Side-chain replacements in an antibody Fv modelled against ZapA

The starting design was an antibody Fv directed at the cell division protein ZapA from Natranaerobius. Every structure and binding effect described here was computed, not measured.

Target sequence: MGVKGVARLRSDRRHRIEVNIFGEEYTLKSSSNPEHMKKVASVVDETMNKIAESKPRISLHQIAVLAALNLADEYLKLEDEHTDLLEMLDEKGETDKGDN

Starting design: VH: DVQLQESGPSLVKPSQTLSLTCSVTGDYVGYNAWSWIRKFPGNRLEYMGYVNQSGSAYYNPSLKSRISITRDTSKNQYYLDLNSVTTEDTATYYCANYIPSYWGQGTLVTVSA VL: DIVLTQSPATLSVTPGNSVSLSCRASQSVDRALHWYQQKSHESPRLLIKYANRRASGIPSRFRGRGRGTRFRLSINSVETEDFGMYFCQQHWDRPFTFGGGTKLEIK

This is the structural model for those sequences.
Amino acid sequence: MGVKGVARLRSDRRHRIEVNIFGEEYTLKSSSNPEHMKKVASVVDETMNKIAESKPRISLHQIAVLAALNLADEYLKLEDEHTDLLEMLDEKGETDKGDN
Amino acid sequence: DVQLQESGPSLVKPSQTLSLTCSVTGDYVGYNAWSWIRKFPGNRLEYMGYVNQSGSAYYNPSLKSRISITRDTSKNQYYLDLNSVTTEDTATYYCANYIPSYWGQGTLVTVSA
Amino acid sequence: DIVLTQSPATLSVTPGNSVSLSCRASQSVDRALHWYQQKSHESPRLLIKYANRRASGIPSRFRGRGRGTRFRLSINSVETEDFGMYFCQQHWDRPFTFGGGTKLEIK
Repeated sequence: MGVKGVARLRSDRRHRIEVNIFGEEYTLKSSSNPEHMKKVASVVDETMNKIAESKPRISLHQIAVLAALNLADEYLKLEDEHTDLLEMLDEKGETDKGDN
Repeated sequence: DVQLQESGPSLVKPSQTLSLTCSVTGDYVGYNAWSWIRKFPGNRLEYMGYVNQSGSAYYNPSLKSRISITRDTSKNQYYLDLNSVTTEDTATYYCANYIPSYWGQGTLVTVSA
Repeated sequence: DIVLTQSPATLSVTPGNSVSLSCRASQSVDRALHWYQQKSHESPRLLIKYANRRASGIPSRFRGRGRGTRFRLSINSVETEDFGMYFCQQHWDRPFTFGGGTKLEIK
């Protein structure tokens, strides 16, 4: 990411944000909105706690990997749904030209 | 199943240290964050703090210089030490996990001369 | 500290009727709000986590909703085992805090 007009403003106003995820404290430095980053951390915290609750006796590393897999699965599903929607819109736009 | 059990004295004198132990079964103490929570007379609950997976602790600022939460992974236990107690520290003390979603039975600790 | 204000302080209800308990946060906690039940001489029991997700083994008559600063716990068709104290708890910012509780009692 290069320094641009909006990026330069965000870069000049980078935020130092402390978050707590699954009992561990992290200091993040980001140009993103601090409230957004706290919500991101909360989603990860929720996912890790859900896994730990259902799977006792697994390590923090394993919990973190499973959380990342769960979130990646949700991301890929959402990406597929977004792609399907765009294809539906393209097909609808072409139907009046091609079929009839 | 994860189970938590508190142990320690039920009576502590003012100015002394309240020391409690939580024994954990069904999970390894090193794989989670574990907390202490207390319930005062009158149904007020306070999240006192926790010890995390790396052995570091977080303490409620209301207790900061008086509280210590530690663990012993070889015994699968973690501990509460609360220094310089007063009658205001009379409460039922619970060990619990981080959220918490698992709670011990609770132990009533009375601070009285 | 984030202050959680529960209302009402006491609810009297005849079994079979439905109730709604309120929890208001002094600032946004997004969805990081949990509900607990505590009966006499028992430990607290997690009912609802993250505003609307029932904990394992919790009957479907318990339903949570809300986001931000306003949250409700609904109990449809209250049963006799439901009487006791109900607490909300936020998990958004440390120190994590509890509401003052609502006592659900038989009328």

Numbering is sequential along each chain. Antibody residues carry VH or VL, and unprefixed residues belong to ZapA. VH covered the strands and turn from N20 to E24 and the stretch from P56 to L60, while VL lay mainly along the helix from K38 to E53. Each variant was made from, and compared with, the best design so far, called the template.

1. VH Q53A replaced a CDR-H2 glutamine that hydrogen-bonded to the F22 backbone and lay against F22 and L60. The variant was predicted to be affinity-enhancing and became the template. Alanine kept the L60 contact and bonded to E24 through its backbone, while VH N32 settled against F22. A compact nonpolar group may have fitted better beside L60.

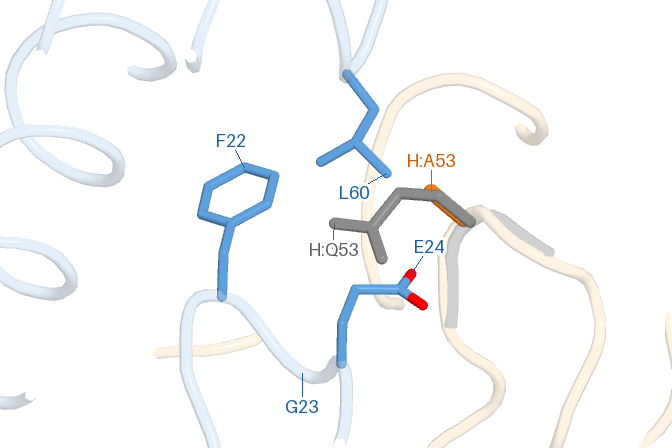
VH Q53A near F22, G23, E24 and L60, with the old side chain gray, the new one orange and target residues blue. Throughout, dashed lines are the polar contacts of just the one model drawn; a bond that most other predictions lack is treated as absent in the text.

2. VH A53G removed the methyl group resting on L60. Against the template, predicted binding was weaker. The backbone bond to E24 survived but the L60 contact did not, suggesting that this small hydrophobic contact mattered.

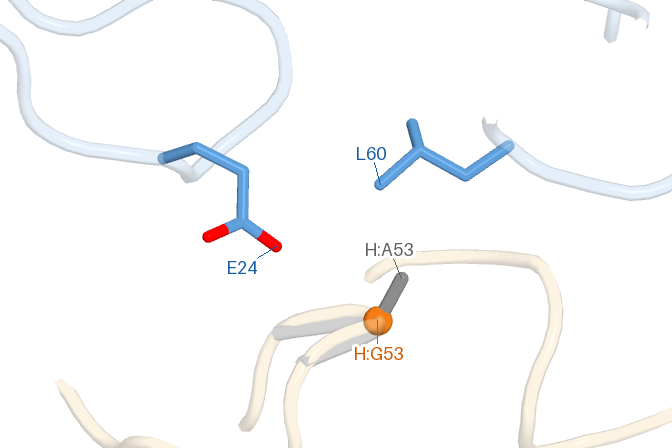
VH A53G near target residues E24 and L60.

3. VH N32R lengthened a CDR-H1 residue touching F22. The variant was expected to match the template as a binder and was not retained. Arginine lay against F22 and A52 and bonded to the K55 and I58 backbones, while VL D30 left K39. The contacts did not explain why the added bonds brought no gain.

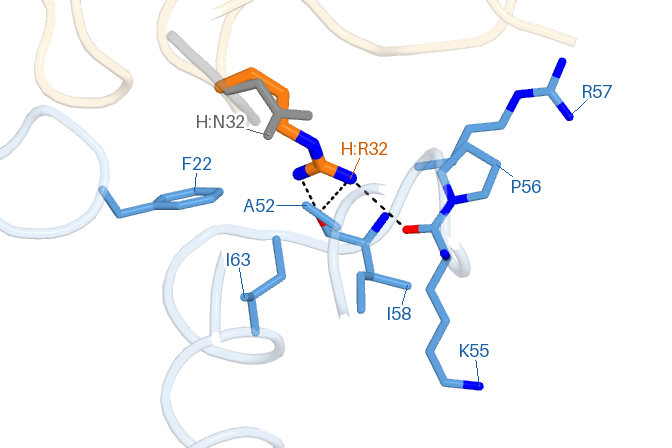
VH N32R near target residues F22, A52, K55 and I58.

4. VH Y31N, A33P and A53V were combined with VL R53Q. The tyrosine had covered R57 to S59, VH A33 had grazed F22, and VH A53 had met E24 and L60. The arginine had paired with E46 close to K50. With these replacements, the template was predicted to be outperformed, and the variant took its place. Asparagine bonded to the R57 and I58 backbones, proline met F22, valine kept L60, and glutamine bonded to E46. Closer nonpolar packing and less repulsion from K50 were plausible contributors, though neither was isolated.

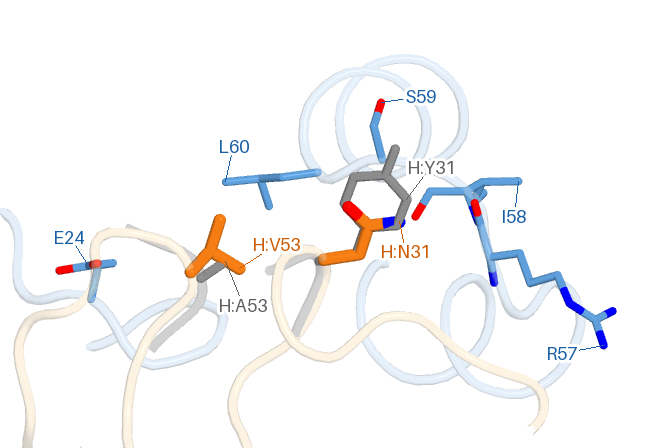
VH Y31N and A53V near target residues E24 and R57 to L60.

5. VH Y50S and Y102A accompanied VL H91Y and R94K. VH Y50 had bonded to N20 and G23, and VH Y102 to the E53 backbone. The histidine had skimmed D45 and N49, and the arginine had held N20 and E25. The variant was predicted to be strongly affinity-lowering. Serine and alanine made no lasting contact, and lysine lost the E25 salt bridge. A new bond from VL Y91 to E46 apparently could not offset the losses around N20.

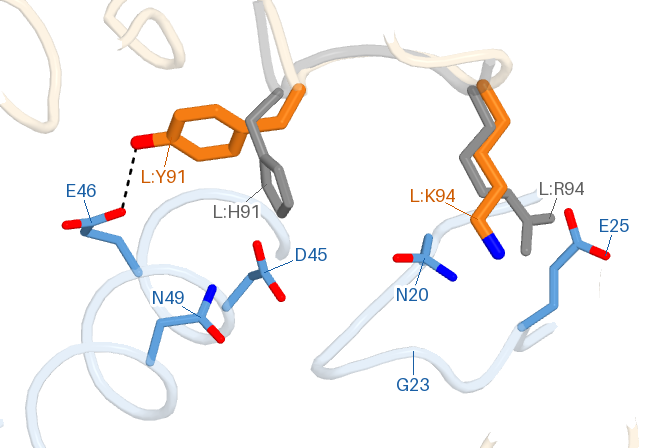
VL R94K and H91Y near target residues N20, E25 and E46.

6. VH Y28D and N32R were joined by VL A32V and N52D. The tyrosine had rested on R57, VH N32 had brushed F22, A52 and I63, and neither VL residue had steadily touched ZapA. Modelled binding was stronger than the template's, and all four were carried forward. Aspartate at VH 28 formed a salt bridge with R57, and arginine bonded to the A52, K55 and I58 backbones. Charge pairing and a long hydrogen-bond donor probably suited this loop, although VH N32R alone had been neutral in an earlier template.

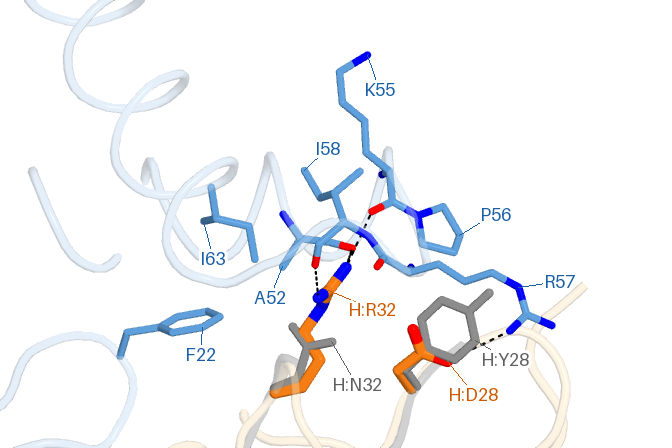
VH N32R and Y28D near target residues A52, K55, R57 and I58.

7. VH N31G, R32M and S101G came with VL Y50E. The asparagine and arginine had bonded to backbone between A52 and I58, the serine had grazed E53, and the tyrosine had covered E46 and K50. The template was expected to remain much the better binder. Those backbone bonds disappeared, and glutamate put a negative charge beside E46, which lost its links to VL R31 and Q53. Both disruptions probably contributed.

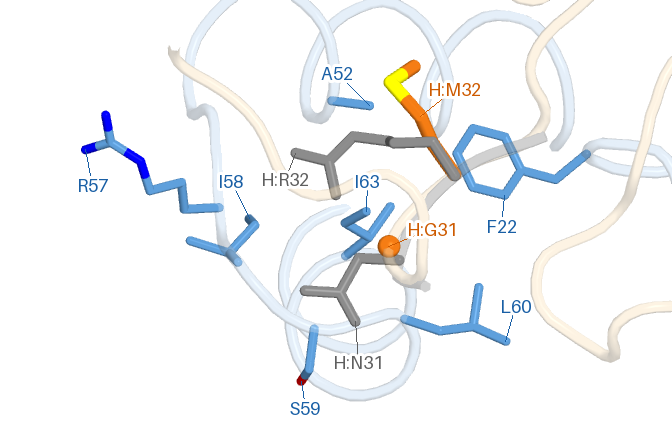
VH R32M and N31G near target residues F22, A52, R57 and I58.

8. VH R32I and Y98F were made with VL V32L and Y50F. The arginine had held the loop backbone, and VH Y98 had bonded to N20 and G23. The valine had brushed S42, and VL Y50 had covered E46 and K50. Taken together, they appeared in the model to disfavor binding greatly. Isoleucine and VH F98 both touched F22 but lacked the old hydrogen bonds, suggesting that nonpolar contact could not substitute for them.

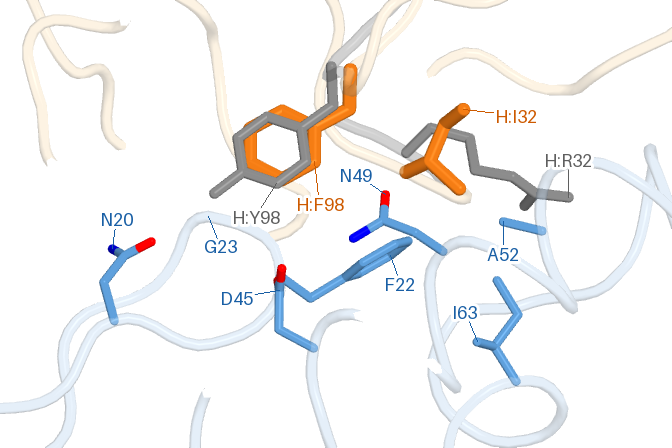
VH R32I and Y98F near target residues N20, F22, G23 and A52.

9. VH P33N and Y102K accompanied VL D30Y and K49Q. The proline had lain on F22, the tyrosine and aspartate had grazed E53 and K39 respectively, and the framework lysine had paired with E53. The variant was predicted to be affinity-preserving, and the template stayed. Asparagine bonded to the F22 backbone and the new tyrosine leaned on K39, perhaps balancing the lost salt bridge.

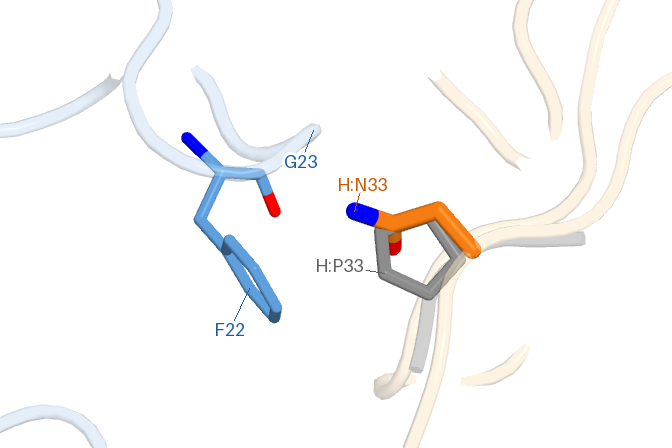
VH P33N near target residues F22 and G23.

10. VH V53L and S101D were combined with VL K49S and Y50L. The valine had touched L60, the serine had skimmed E53, the lysine had paired with E53, and the tyrosine had spanned E46 and K50. Against the template, computed binding was far weaker. E53 lost its positive partner and gained an acidic neighbor, a likely source of repulsion. VL L50 kept only E46, although VH L53 added F22.

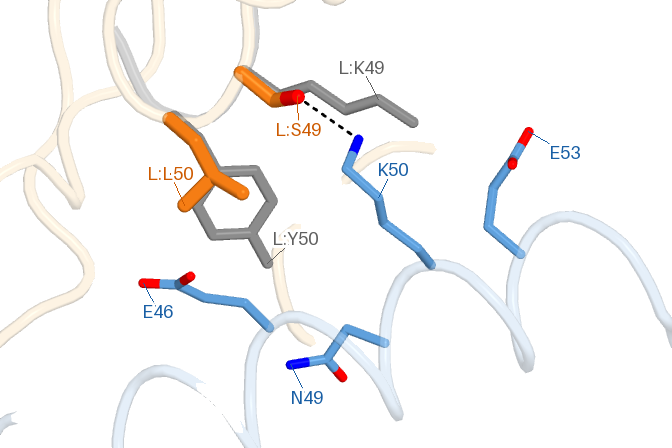
VL Y50L and K49S near target residues E46, K50 and E53.

11. VH D27F and P33S came with VL R31L and R94I. The aspartate had engaged P56 and R57, the proline had touched F22, and the arginines had formed salt bridges with E46 and E25 respectively. The template was predicted to be by far the better binder. The variant could not be placed reliably, so the loss of two charge pairs was only a possible explanation.

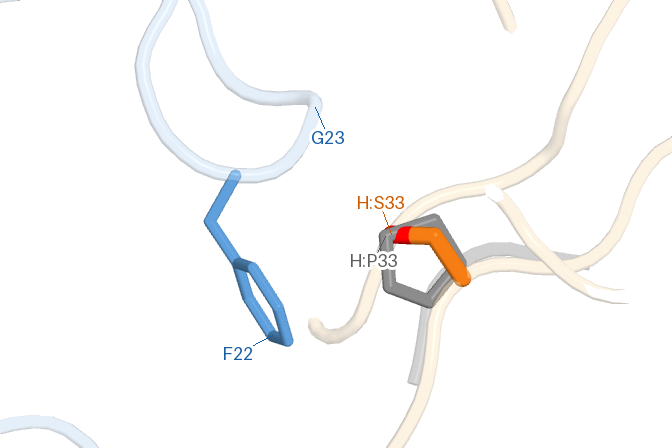
VH P33S, laid onto the template's pose, near target residues F22 and G23.

12. VH D28S, V53A and S56N were joined by VL D93E. In that order, the old residues had paired with R57, touched L60, grazed E24 and paired with K38. As a set, the replacements appeared binding-neutral in the model and were not kept. Serine and asparagine made no stable contact, while glutamate preserved the K38 bridge. Alanine kept L60 and added a backbone bond to E24, possibly compensating for the loss at R57.

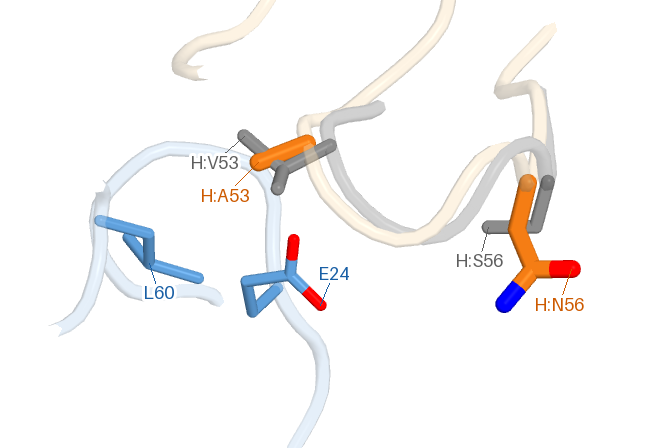
VH V53A and S56N near target residues E24 and L60.

13. VH G26Q added a side chain where glycine had only brushed P56 and R57. The variant was computed to be affinity-preserving, leaving the template unchanged. Glutamine made equally faint contact, as might be expected at the rim of an interface. VL R31 lost its E46 bridge without evident cost.

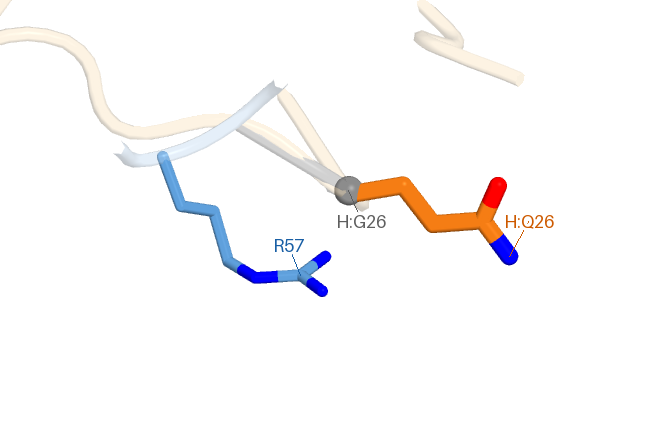
VH G26Q near target residue R57.

14. VH R32P, N52R and Y98K accompanied VL D93N. The arginine had held the loop backbone, the asparagine and tyrosine had both bonded to G23, and the aspartate had paired with K38. Predicted binding was far weaker than the template's. No dependable pose emerged, so the cause was uncertain, though several hydrogen-bonding anchors had been replaced at once.

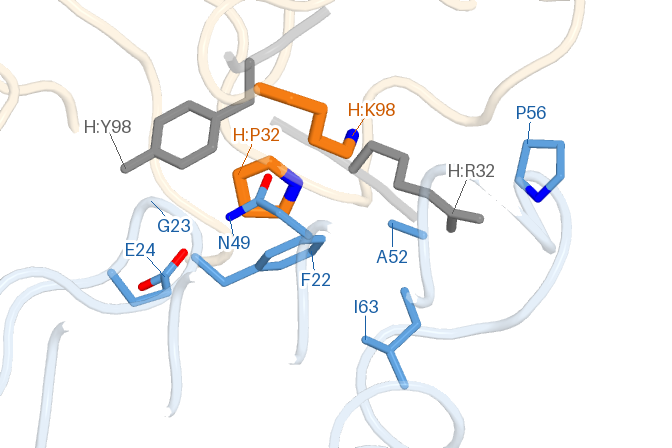
VH R32P and Y98K with target residues F22, G23, N49 and A52.

15. VH N52K replaced an asparagine that bonded to the G23 backbone and lay against G23 and E24. The variant was expected to equal the template as a binder and was not adopted. Lysine kept E24 and formed a salt bridge with E25, while VL R94 lost its bond to N20. The exchange of polar contacts was apparently even.

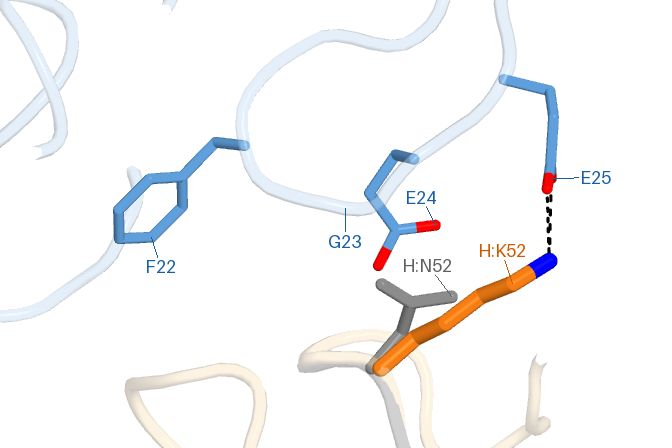
VH N52K near target residues G23, E24 and E25.

16. VH N31Y, R32Q and V53A were made with VL Q53H. The asparagine and arginine had bonded to the loop backbone, the valine had touched L60, and the glutamine had bonded to E46 and K50. Together, they appeared in the model to disfavor binding. Tyrosine covered R57 to S59, VH Q32 touched only F22, alanine kept L60, and histidine scarcely reached K50. Lost hydrogen bonds were the likely cost.

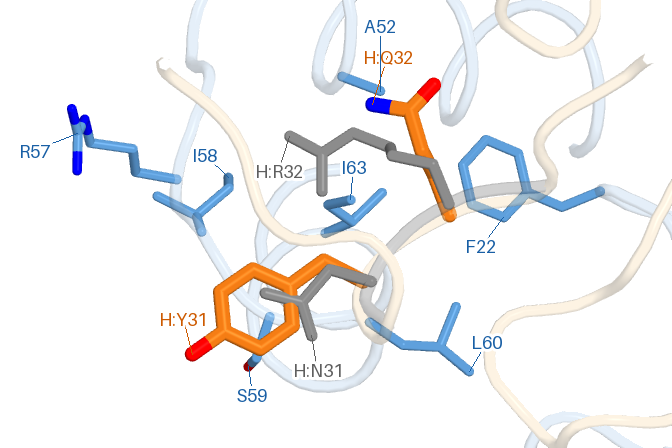
VH N31Y and R32Q near target residues F22, A52 and R57 to S59.

17. VH D28Q, Y50P and N52T came with VL Y50Q. The aspartate had paired with R57, VH Y50 had bonded to N20 and G23, the asparagine had bonded to G23, and VL Y50 had covered E46 and K50. The variant was predicted to be affinity-lowering. VH Q28 and P50 made no lasting contact, VL Q50 kept only E46, and VH Y98 lost its N20 bond. New bonds from threonine to E24 and VH Y58 to E25 seemingly fell short of compensating.

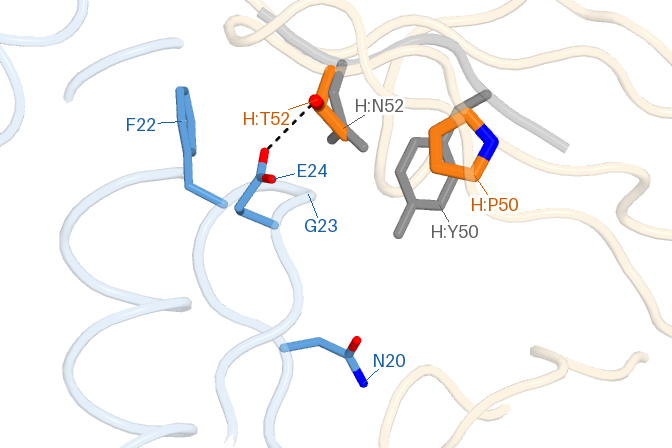
VH N52T and Y50P near target residues N20, G23 and E24.

The best design overall was variant 6, which had a confidently modelled interface and was predicted to bind far better than the start. It carried VH Y28D, Y31N, N32R, A33P and Q53V, with VL A32V, N52D and R53Q.

Final design: VH: DVQLQESGPSLVKPSQTLSLTCSVTGDDVGNRPWSWIRKFPGNRLEYMGYVNVSGSAYYNPSLKSRISITRDTSKNQYYLDLNSVTTEDTATYYCANYIPSYWGQGTLVTVSA VL: DIVLTQSPATLSVTPGNSVSLSCRASQSVDRVLHWYQQKSHESPRLLIKYADQRASGIPSRFRGRGRGTRFRLSINSVETEDFGMYFCQQHWDRPFTFGGGTKLEIK

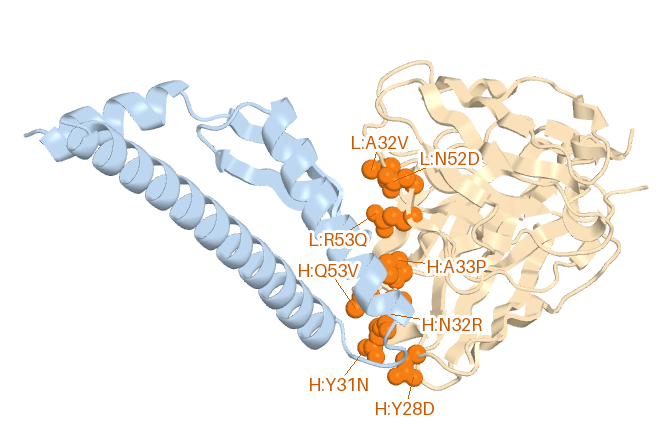
The final complex, with ZapA pale blue, the Fv pale orange and side chains that differ from the start as orange spheres.

At the target loop around R57, the predictions favored polar CDR-H1 residues: asparagine at VH 31 and arginine at VH 32 to bond with backbone, and a more dispensable aspartate at VH 28. Beside F22 and L60 they favored compact nonpolar groups, with alanine or valine at VH 53 and proline, though not uniquely, at VH 33. Around N20, G23 and E25 they favored hydrogen-bonding tyrosines at VH 50 and 98 and arginine at VL 94. Along the helix they favored tyrosine at VL 50 and neutral glutamine at VL 53, with VL W92 and an acid at VL 93 meeting K38.

The predictions disfavored acids facing E46 or E53, glycine at VH 53, and side chains that gave up the hydrogen bonds of VH 32, 50 or 98. Apart from the preference for alanine over glutamine or glycine at VH 53, these lessons came from grouped replacements or unchanged contacts, so each position's share remained an inference.